# Nanobody replacements against ribonuclease H

The target is bacterial ribonuclease H: MNSDNTWSALRKDVYIYTDGGCHGNPGPGAWAALLRWQGQEKGFSGFDPQTTNNRMELMAAIHGLGQLKRPMTVHLYSDSQYVVKGMTSYIADWRCNNWQTAVKKKIKNLDLWQELDRLNQKHHVTWHWVRGHDGHLENEYVDGLVQKTIKTHLDKATSSSHVIL

The starting nanobody, numbered sequentially along its chain: QVKLEESGGGSVQAGGSLRLSCAASGHISNIYVMGWFRQVPGKEREGVARINSVSGSTWYADSVRDRFTISQDNAKNTVYLQMNSLKLEDTAIYYCTLLRARRDDGGPIERVWGQGTQVTVSS

Folding the sequences together gives this model.
């Protein structure tokens, strides 16, 4: 028996691995997601010229879930305690308290939290916190895709500025 | 398509060393990670070491930390696993693996496994 056979009973489930990052905080950043379903794996990424680490971590989960065209059972993996604790520990209270913290201030990144909550309610999502670089090839892939996405877009901006001459 | 070919396995006495090699050939662009897993018959495959091909960062399982070293050459088509201070518990089939994207912007992912190479550690 090998581990590859243990996934056959879970082929209906979607596995999503996410990462987000930023050069500076705030600064240029990117989000990435790897989606696995029925043995197929696809990567997705996007760039934002002025953002924060937490916004990119939220965007990765939003875009990852956003690829799904119909309600699905999802296992979502993030190394962001901010995202995972928000979704597993705080989201119900935020919803009931008009999206305010315990000290009656509106939560930061409200726009993204509301979108993520909408997607989370559409699907059956299990949120997994992973300690960074915890032996998962998928988490290394999304980390690399974030870094490459930022580099590619910063390189294009530099090249465009010089080419105009 | 990508092929992985492992070499360097064999038998060694406890305390000895072996160096595994894994050469990638074929369509080898956009590699994001290369690494080594091992499997004892009847047990699940477990991660041993990996190198992030974008950042150069390395990771090691706790059971091999400080004894094994993963590296890759400047061409980034070959990775090595230097295994020092080998123990009986290190006996396994060692598999090389990689993940790559078929496009520069993500898209379909290709996960590739080698055929495996036997490492046997005896007392």
């Amino acid at each position: 028996m090998n581990s590859d056979n243990t996934w056959s009973a879970l082929r209906k489930d979607v596995y999503i691995y996410t990462d987000g990052g930023c050069h500076g905080n705030p600064g240029p950043g990117a989000w990435a997601a790897l989606l696995r379903w029925q043995g197929q794996e696809k990567g997705f990424s996007g760039f934002d010229p002025q953002t924060t680490n937490n916004r990119m971590e939220l965007m990765a989960a939003i875009h990852g879930l956003g690829q799904l065209k119909r309600p699905m059972t999802v296992h979502l993996y993030s190394d962001s305690q901010y995202v995972v604790k928000g979704m597993t520990s705080y989201i119900a209270d935020w919803r009931c308290n008009n999206w305010q913290t315990a000290v009656k201030k509106k939560i930061k990144n409200l726009d993204l939290w509301q979108e993520l909550d909408r997607l989370n309610q559409k699907h059956h999502v299990t949120w997994h916190w992973v300690r960074g670089h915890d032996g998962h090839l998928e988490n290394e892939y999304v980390d690399g895709l974030v870094q490459k996405t930022i580099k590619t877009h910063l390189d294009k901006a530099t090249s465009s500025s010089h080419v105009i001459l | 398509q990508v092929k992985l070919e492992e070499s360097g396995g064999g038998s060694v006495q406890a305390g000895g060393s072996l160096r595994l090699s894994c050469a990638a050939s074929g369509h080898i662009s956009n590699i994001y990670v290369m690494g080594w897993f091992r499997q004892v018959p009847g047990k699940e495959r477990e991660g041993v070491a990996r190198i992030n091909s974008v950042s150069g960062s390395t990771w090691y399982a706790d059971s091999v930390r400080d004894r094994f070293t993963i590296s890759q050459d400047n061409a980034k088509n070959t990775v090595y696993l230097q295994m020092n201070s080998l123990k009986l518990e290190d006996t396994a089939i060692y598999y090389c693996t990689l993940l790559r994207a078929r496009r520069d912007d993500g898209g379909p992912i290709e996960r590739v496994w080698g055929q495996g190479t036997q490492v046997t550690v005896s007392s």

Every structure and outcome here is a computed prediction, with nothing measured in a lab.

## 1. Y32L/G107L/I109L

What happens with leucine at one CDR1 and two CDR3 positions?

Prediction: The mutant is far less likely to bind than the starting design. Originally, binder Tyr32 lies against the target helix at Tyr141, Gly144, Leu145 and Lys148, while binder Gly107 and Ile109 pair backbones with target Gly43 and Glu41. The mutant cannot be placed reliably, and either patch could be responsible.

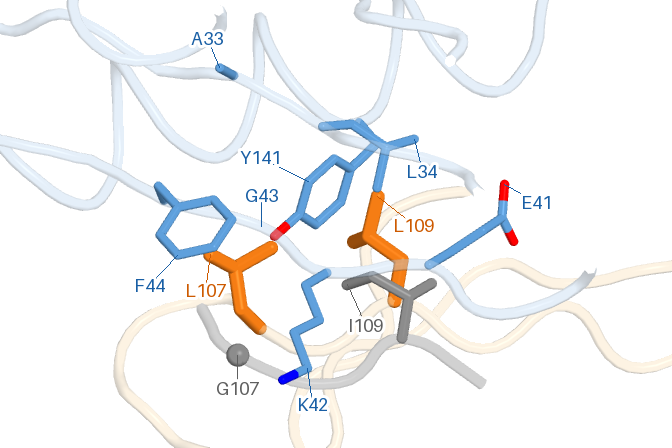
I109L and G107L, overlaid on the earlier pose near target Glu41, Gly43 and Tyr141, with old side chains gray, new ones orange and target residues blue. Only one of the repeated predictions is pictured each time, with dashes for its possible hydrogen bonds; the text follows the consensus of the predictions, so the two can differ.

## 2. L99V/G107Y/P108Y

How does CDR3 fare with a valine and two tyrosines?

Prediction: Binding becomes less likely. Binder Val99 keeps leucine's contact with target Leu137 and adds Glu140 and Tyr141. Binder Tyr107 hydrogen-bonds to target Lys42, but the pose shifts and the backbone pairing with target Gly43 and Glu41 goes. That pairing may be worth more than the new contacts.

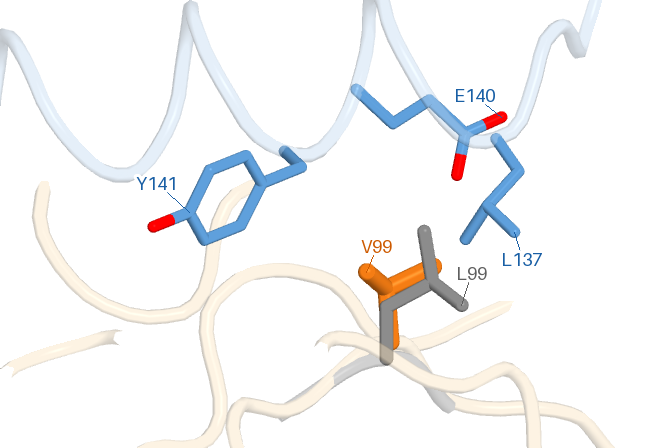
L99V beside target Leu137, Glu140 and Tyr141, with the old binder overlaid on the new pose.

## 3. Y32M/G106S/R111Y

What if CDR1 gives up a tyrosine while CDR3 gains one, plus a serine?

Prediction: The model finds binding far less likely and offers no dependable pose. Binder Arg111 forms salt bridges with target Glu41 and Glu138, which tyrosine cannot reproduce. That is one plausible cost, although the binder also loses Tyr32's ring and the flexibility of Gly106, which only grazes the target.

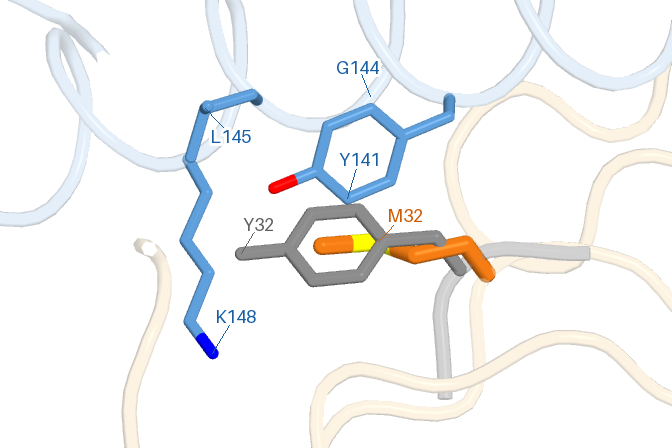
Y32M with target Tyr141, Gly144, Leu145 and Lys148.

## 4. L99H

Can histidine stand in for this CDR3 leucine?

Prediction: This replacement alone makes binding far less likely. Binder Leu99 rests on target Leu137, one hydrophobic side chain against another. The mutant's placement is uncertain, but a polar ring probably suits that patch poorly.

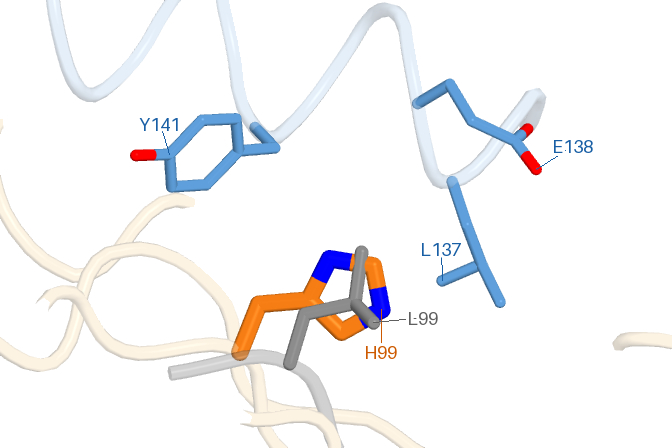
L99H near target Leu137, Glu138 and Tyr141.

## 5. V33G

What does removing this CDR1 side chain do?

Prediction: The nanobody is much less likely to bind. Its Val33 packs against target Glu140, and with glycine no trustworthy pose emerges. The replacement may leave a gap, loosen the loop, or both.

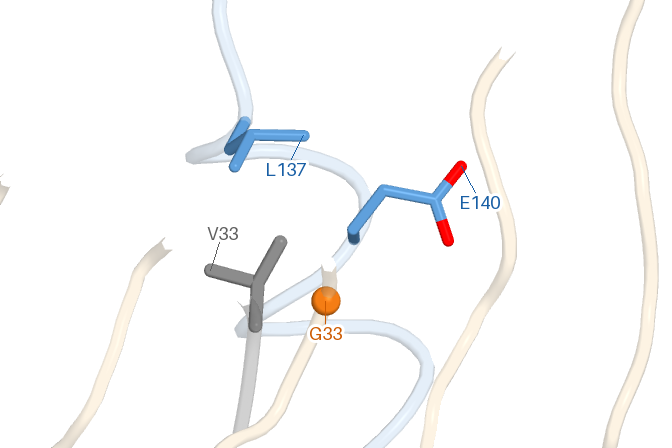
V33G beside target Leu137 and Glu140.

## 6. G106P/G107D/I109L

How do proline, aspartate and leucine work together in CDR3?

Prediction: They leave binding far less likely, with the pose unresolved. Beforehand, binder Gly107 and Ile109 hydrogen-bond to the target strand, and the isoleucine also touches target Leu34 and Tyr141. Replacing both glycines may restrict the backbone shapes this fit needs, though leucine's different branching could matter too.

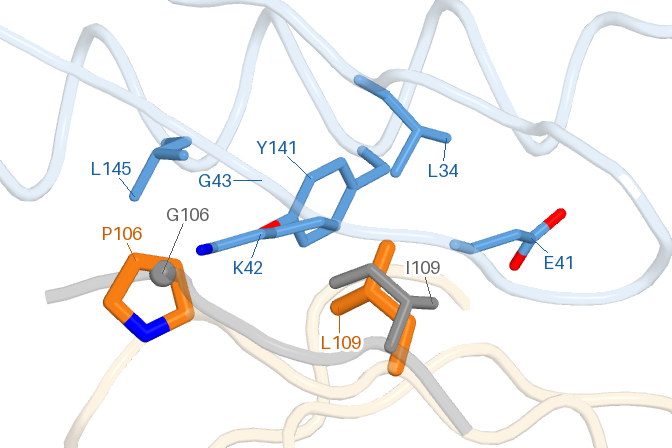
I109L and G106P near target Leu34, Glu41, Gly43 and Tyr141.

## 7. V33N

What about asparagine at position 33?

Prediction: Binding is far less likely, and the model cannot settle on a pose. Asparagine is close to valine in size, but polar. Together with the glycine result, this suggests that binder position 33 needs nonpolar bulk against target Glu140, despite that neighbor's charge.

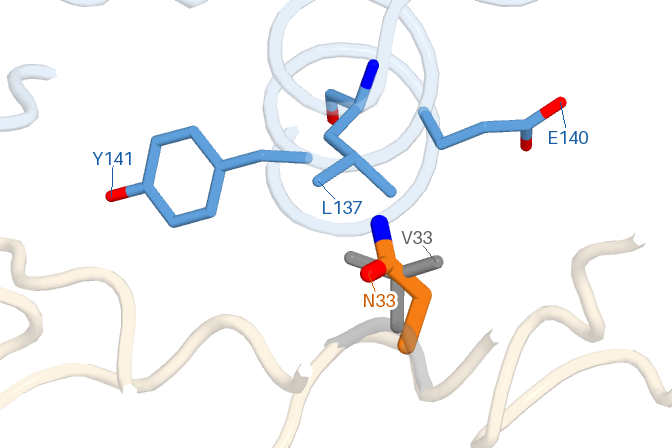
V33N overlaid on the earlier pose, with target Leu137, Glu140 and Tyr141.

## 8. P108D

What follows when a CDR3 proline becomes aspartate?

Prediction: This mutant is more likely to bind and becomes the best design so far. Binder Pro108 only brushes target Glu41 and Lys42, and the aspartate has no lasting partner. The pose shifts, bringing framework Phe37 onto target Trp7 and framework Glu44 to target Thr6 and Ser8, while some helix contacts go. Local contacts do not explain the gain; loop freedom or charge may contribute. P108D is carried forward.

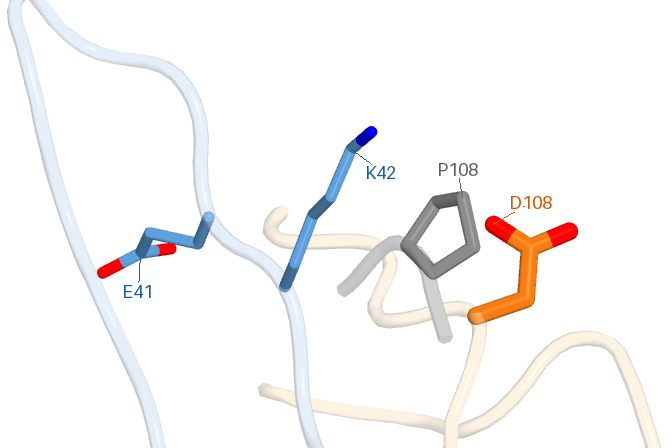
P108D beside target Glu41 and Lys42.

## 9. Y32L/W59Q/A101R

With P108D in place, what does one replacement in each CDR do?

Prediction: Binding is much less likely than for the best design so far. There, binder Tyr32 covers target Tyr141 and Gly144, binder Trp59 meets target Asn5, Asp134 and Gly135, and binder Ala101 hardly reaches the target. The mutant has no reliable pose; losing two aromatic surfaces may hurt, as may the added arginine.

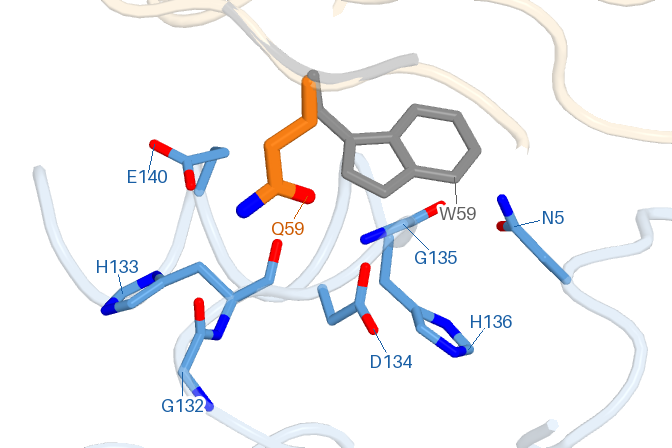
W59Q overlaid on the earlier pose near target Asn5, Asp134 and Gly135.

## 10. Y32I/L99W/R111L

How do three hydrophobic replacements fare?

Prediction: The result is far less likely to bind. In a shifted pose, binder Ile32 still reaches the helix and binder Trp99 still covers target Leu137 and Tyr141. Binder Leu111, however, holds on to nothing, so the salt bridges to target Glu41 and Glu138 vanish. Their loss is a likely contributor, though it is not tested alone.

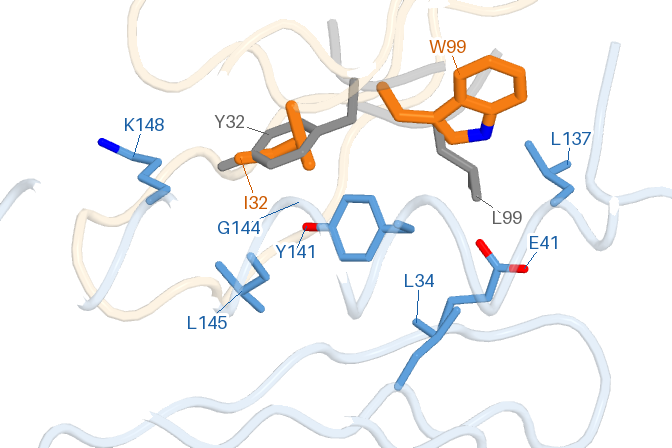
L99W and Y32I with target Leu137, Tyr141, Gly144 and Lys148.

## 11. Y32R/L99A/G107P

What if arginine enters CDR1, and alanine and proline enter CDR3?

Prediction: The likelihood of binding drops steeply, and no clear pose remains. Alanine is probably too short to match binder Leu99's packing on target Leu137, Glu138 and Tyr141, while arginine puts a charge where binder Tyr32 meets the helix. Binder Gly107 has no stable contact beforehand, but proline could reshape its loop.

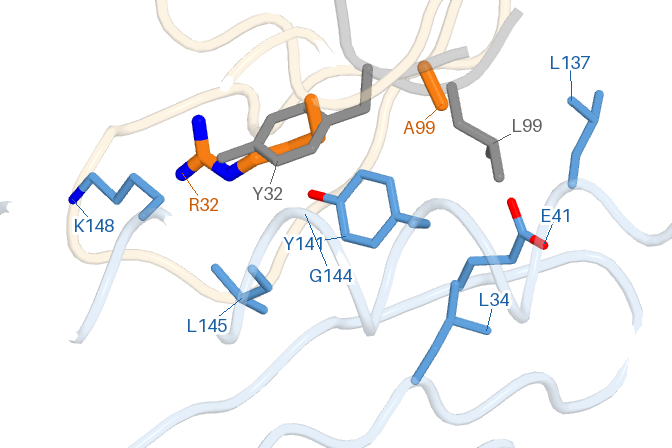
Y32R and L99A near target Leu137, Tyr141, Gly144 and Lys148.

## 12. Y32F/G106W/R111Y

How does the interface respond to three aromatic replacements?

Prediction: By the model, binding is far less likely. Binder Phe32 retains a ring, but tryptophan adds bulk where binder Gly106 makes a backbone hydrogen bond to target Tyr141. Binder Arg111's charge, paired with target Glu41 and Glu138, also goes. Without a credible pose, these causes remain guesses.

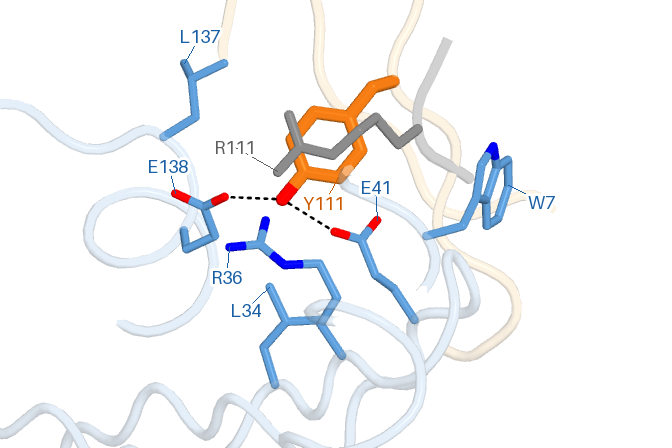
R111Y among target Trp7, Arg36, Glu41 and Glu138.

## 13. R50L/D105S/G106R

What if CDR2 loses an arginine while CDR3 gains one and sheds an aspartate?

Prediction: Binding becomes more likely, making this the best design so far. Binder Arg50 has a salt bridge to target Glu140 and a hydrogen bond to the target's His133 backbone; leucine gives up both and packs against target Gly135 and Leu137. Binder Ser105 and Arg106 make little or no contact.

As the pose shifts, the framework contacts gained with P108D go, binder Asn52 hydrogen-bonds to target Asp143 and the Glu140 backbone, and binder Tyr32 regains target Leu145. The smaller leucine may help CDR2 settle on the helix, but no replacement is isolated. All three are carried forward.

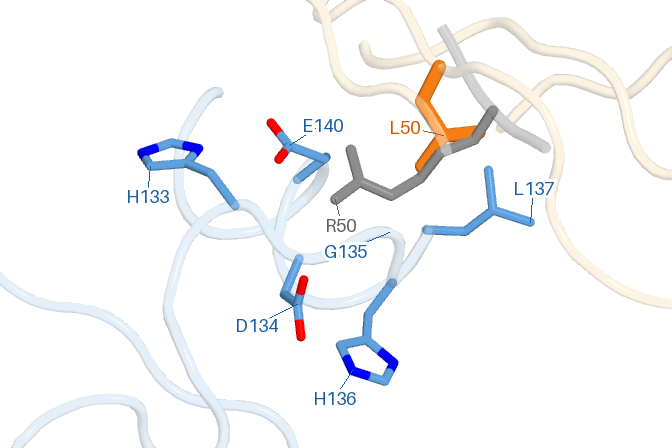
R50L with target His133, Gly135, Leu137 and Glu140.

## 14. L50R/G107L/I109V

What happens when arginine returns alongside two CDR3 replacements?

Prediction: The mutant is less likely to bind than the best design so far. Binder Arg50 recovers its salt bridge, but binder Asn52 loses its newly gained hydrogen bonds. Binder Leu107 touches target Phe44 and binder Val109 keeps most of isoleucine's packing, yet the backbone pairing with target Gly43 and Glu41 disappears. Either loss could outweigh the salt bridge.

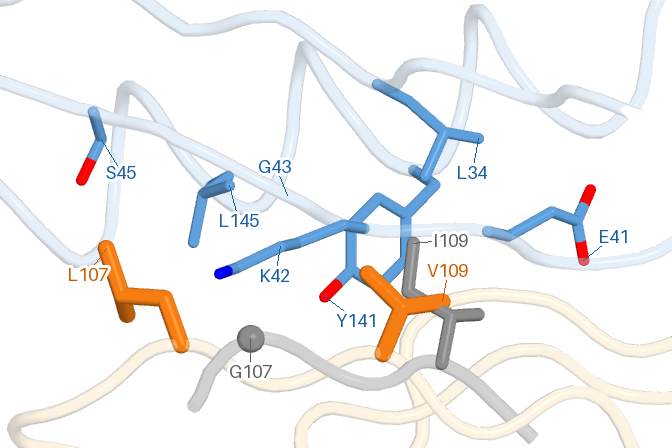
I109V and G107L near target Leu34, Glu41, Gly43 and Tyr141.

## 15. Y32M/S55T/T97Y

What do methionine, threonine and tyrosine do across the three CDRs?

Prediction: Binding is about as likely as before, and the mutant is not kept. Binder Met32 preserves tyrosine's helix contacts except target Lys148, binder Thr55 packs more fully on target Gln147, and binder Tyr97 stays on target Leu137. Binder Val33 and Leu99 lose that leucine, so gains and losses may cancel. Position 32 can apparently manage without a ring here.

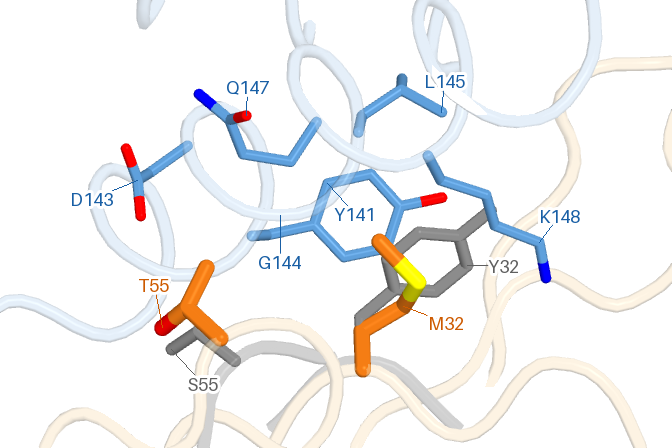
Y32M and S55T beside target Tyr141, Gly144, Leu145 and Gln147.

## 16. Y32F/L50W/A101T

How does tryptophan in CDR2 combine with two smaller changes?

Prediction: The combination is much less likely to bind. Binder Phe32 keeps tyrosine's contacts, binder Trp50 adds target His136, and binder Thr101 gains a hydrogen bond to target Tyr141. However, framework Phe37 leaves target Leu137, and binder Asn52 loses its bonds to target Asp143 and the Glu140 backbone. Bulk at position 50 may displace these neighbors.

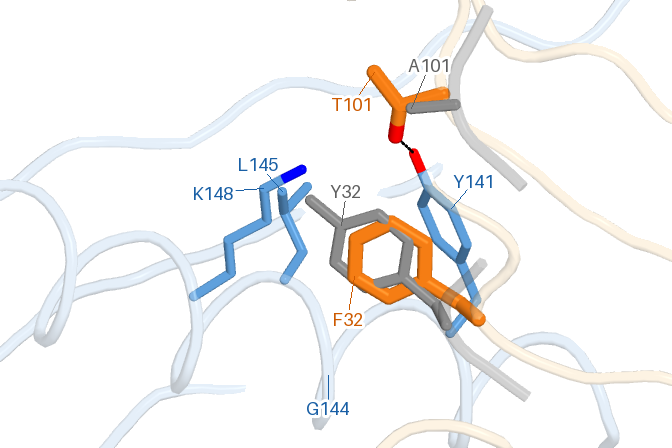
Y32F and A101T with target Tyr141, Gly144, Leu145 and Lys148.

## 17. L50W/W59S/L99R

What if CDR2's tryptophan moves to position 50 and CDR3 gains an arginine?

Prediction: The chance of binding falls sharply, with no convincing pose. Serine probably cannot cover target Asp134 and Gly135 as binder Trp59 does, and tryptophan may crowd the space binder Leu50 fills. Arginine also brings charge to where binder Leu99 meets target Leu137 and Tyr141, a position where histidine alone fares badly.

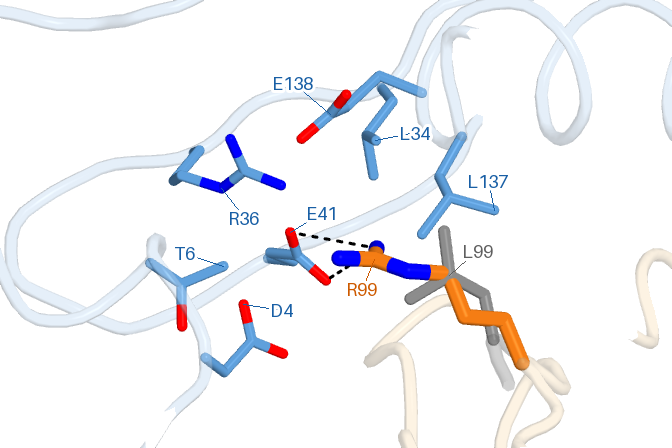
L99R near target Arg36, Glu41, Leu137 and Glu138.

## 18. W59R/R100M/I109N

What comes of arginine in CDR2 with methionine and asparagine in CDR3?

Prediction: This mutant is far less likely to bind and cannot be positioned with confidence. Binder Arg100 only skims target Tyr141, so the likelier costs are removing binder Trp59 from the target loop and putting a polar group where binder Ile109 nestles against target Leu34 and Tyr141.

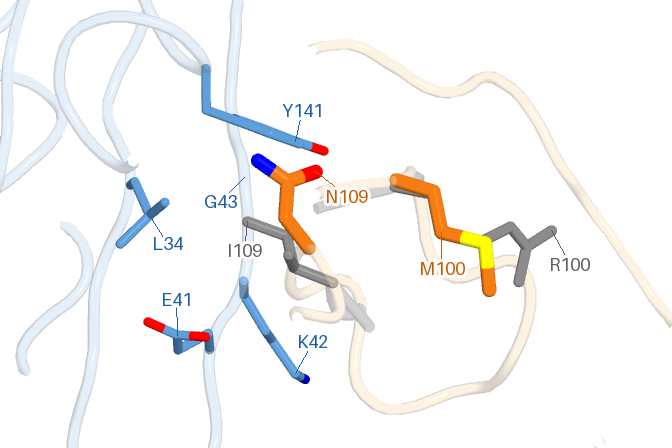
I109N and R100M overlaid on the earlier pose, with target Leu34, Glu41 and Tyr141.

## What the target wants

The best design overall carries R50L/D105S/G106R/P108D and is predicted to be far more likely to bind than the start: QVKLEESGGGSVQAGGSLRLSCAASGHISNIYVMGWFRQVPGKEREGVALINSVSGSTWYADSVRDRFTISQDNAKNTVYLQMNSLKLEDTAIYYCTLLRARRDSRGDIERVWGQGTQVTVSS

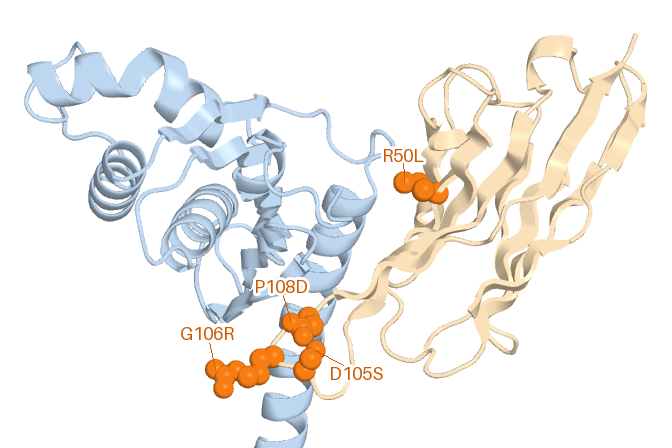
The whole final complex, with the target pale blue, the binder pale orange and the side chains that differ from the start as orange spheres.

The predictions favor a compact nonpolar cluster around target Leu137, formed by binder Val33, Phe37, Leu50 and Leu99, with Thr97 alongside. Single replacements give the firmest warnings: avoid glycine or asparagine at 33 and histidine at 99.

Along the target helix, they favor a large packing side chain such as binder Tyr32, with methionine tolerated in one combination. Hydrogen bonds run from binder Asn52 to target Glu140 and Asp143, and from binder Asn30 to target Lys148. The broad ring of binder Trp59 covers the adjoining loop.

At the target strand, they favor binder Gly107 and Ile109 pairing backbones with target Gly43 and Glu41. Binder Asp108 forms a salt bridge with target Lys42 in the final model, as binder Arg111 does with target Glu41 and Glu138. The combined mutants argue, less directly, against replacing binder Trp59, Gly107 or Ile109, neutralizing position 111, or putting a bulky side chain at 50.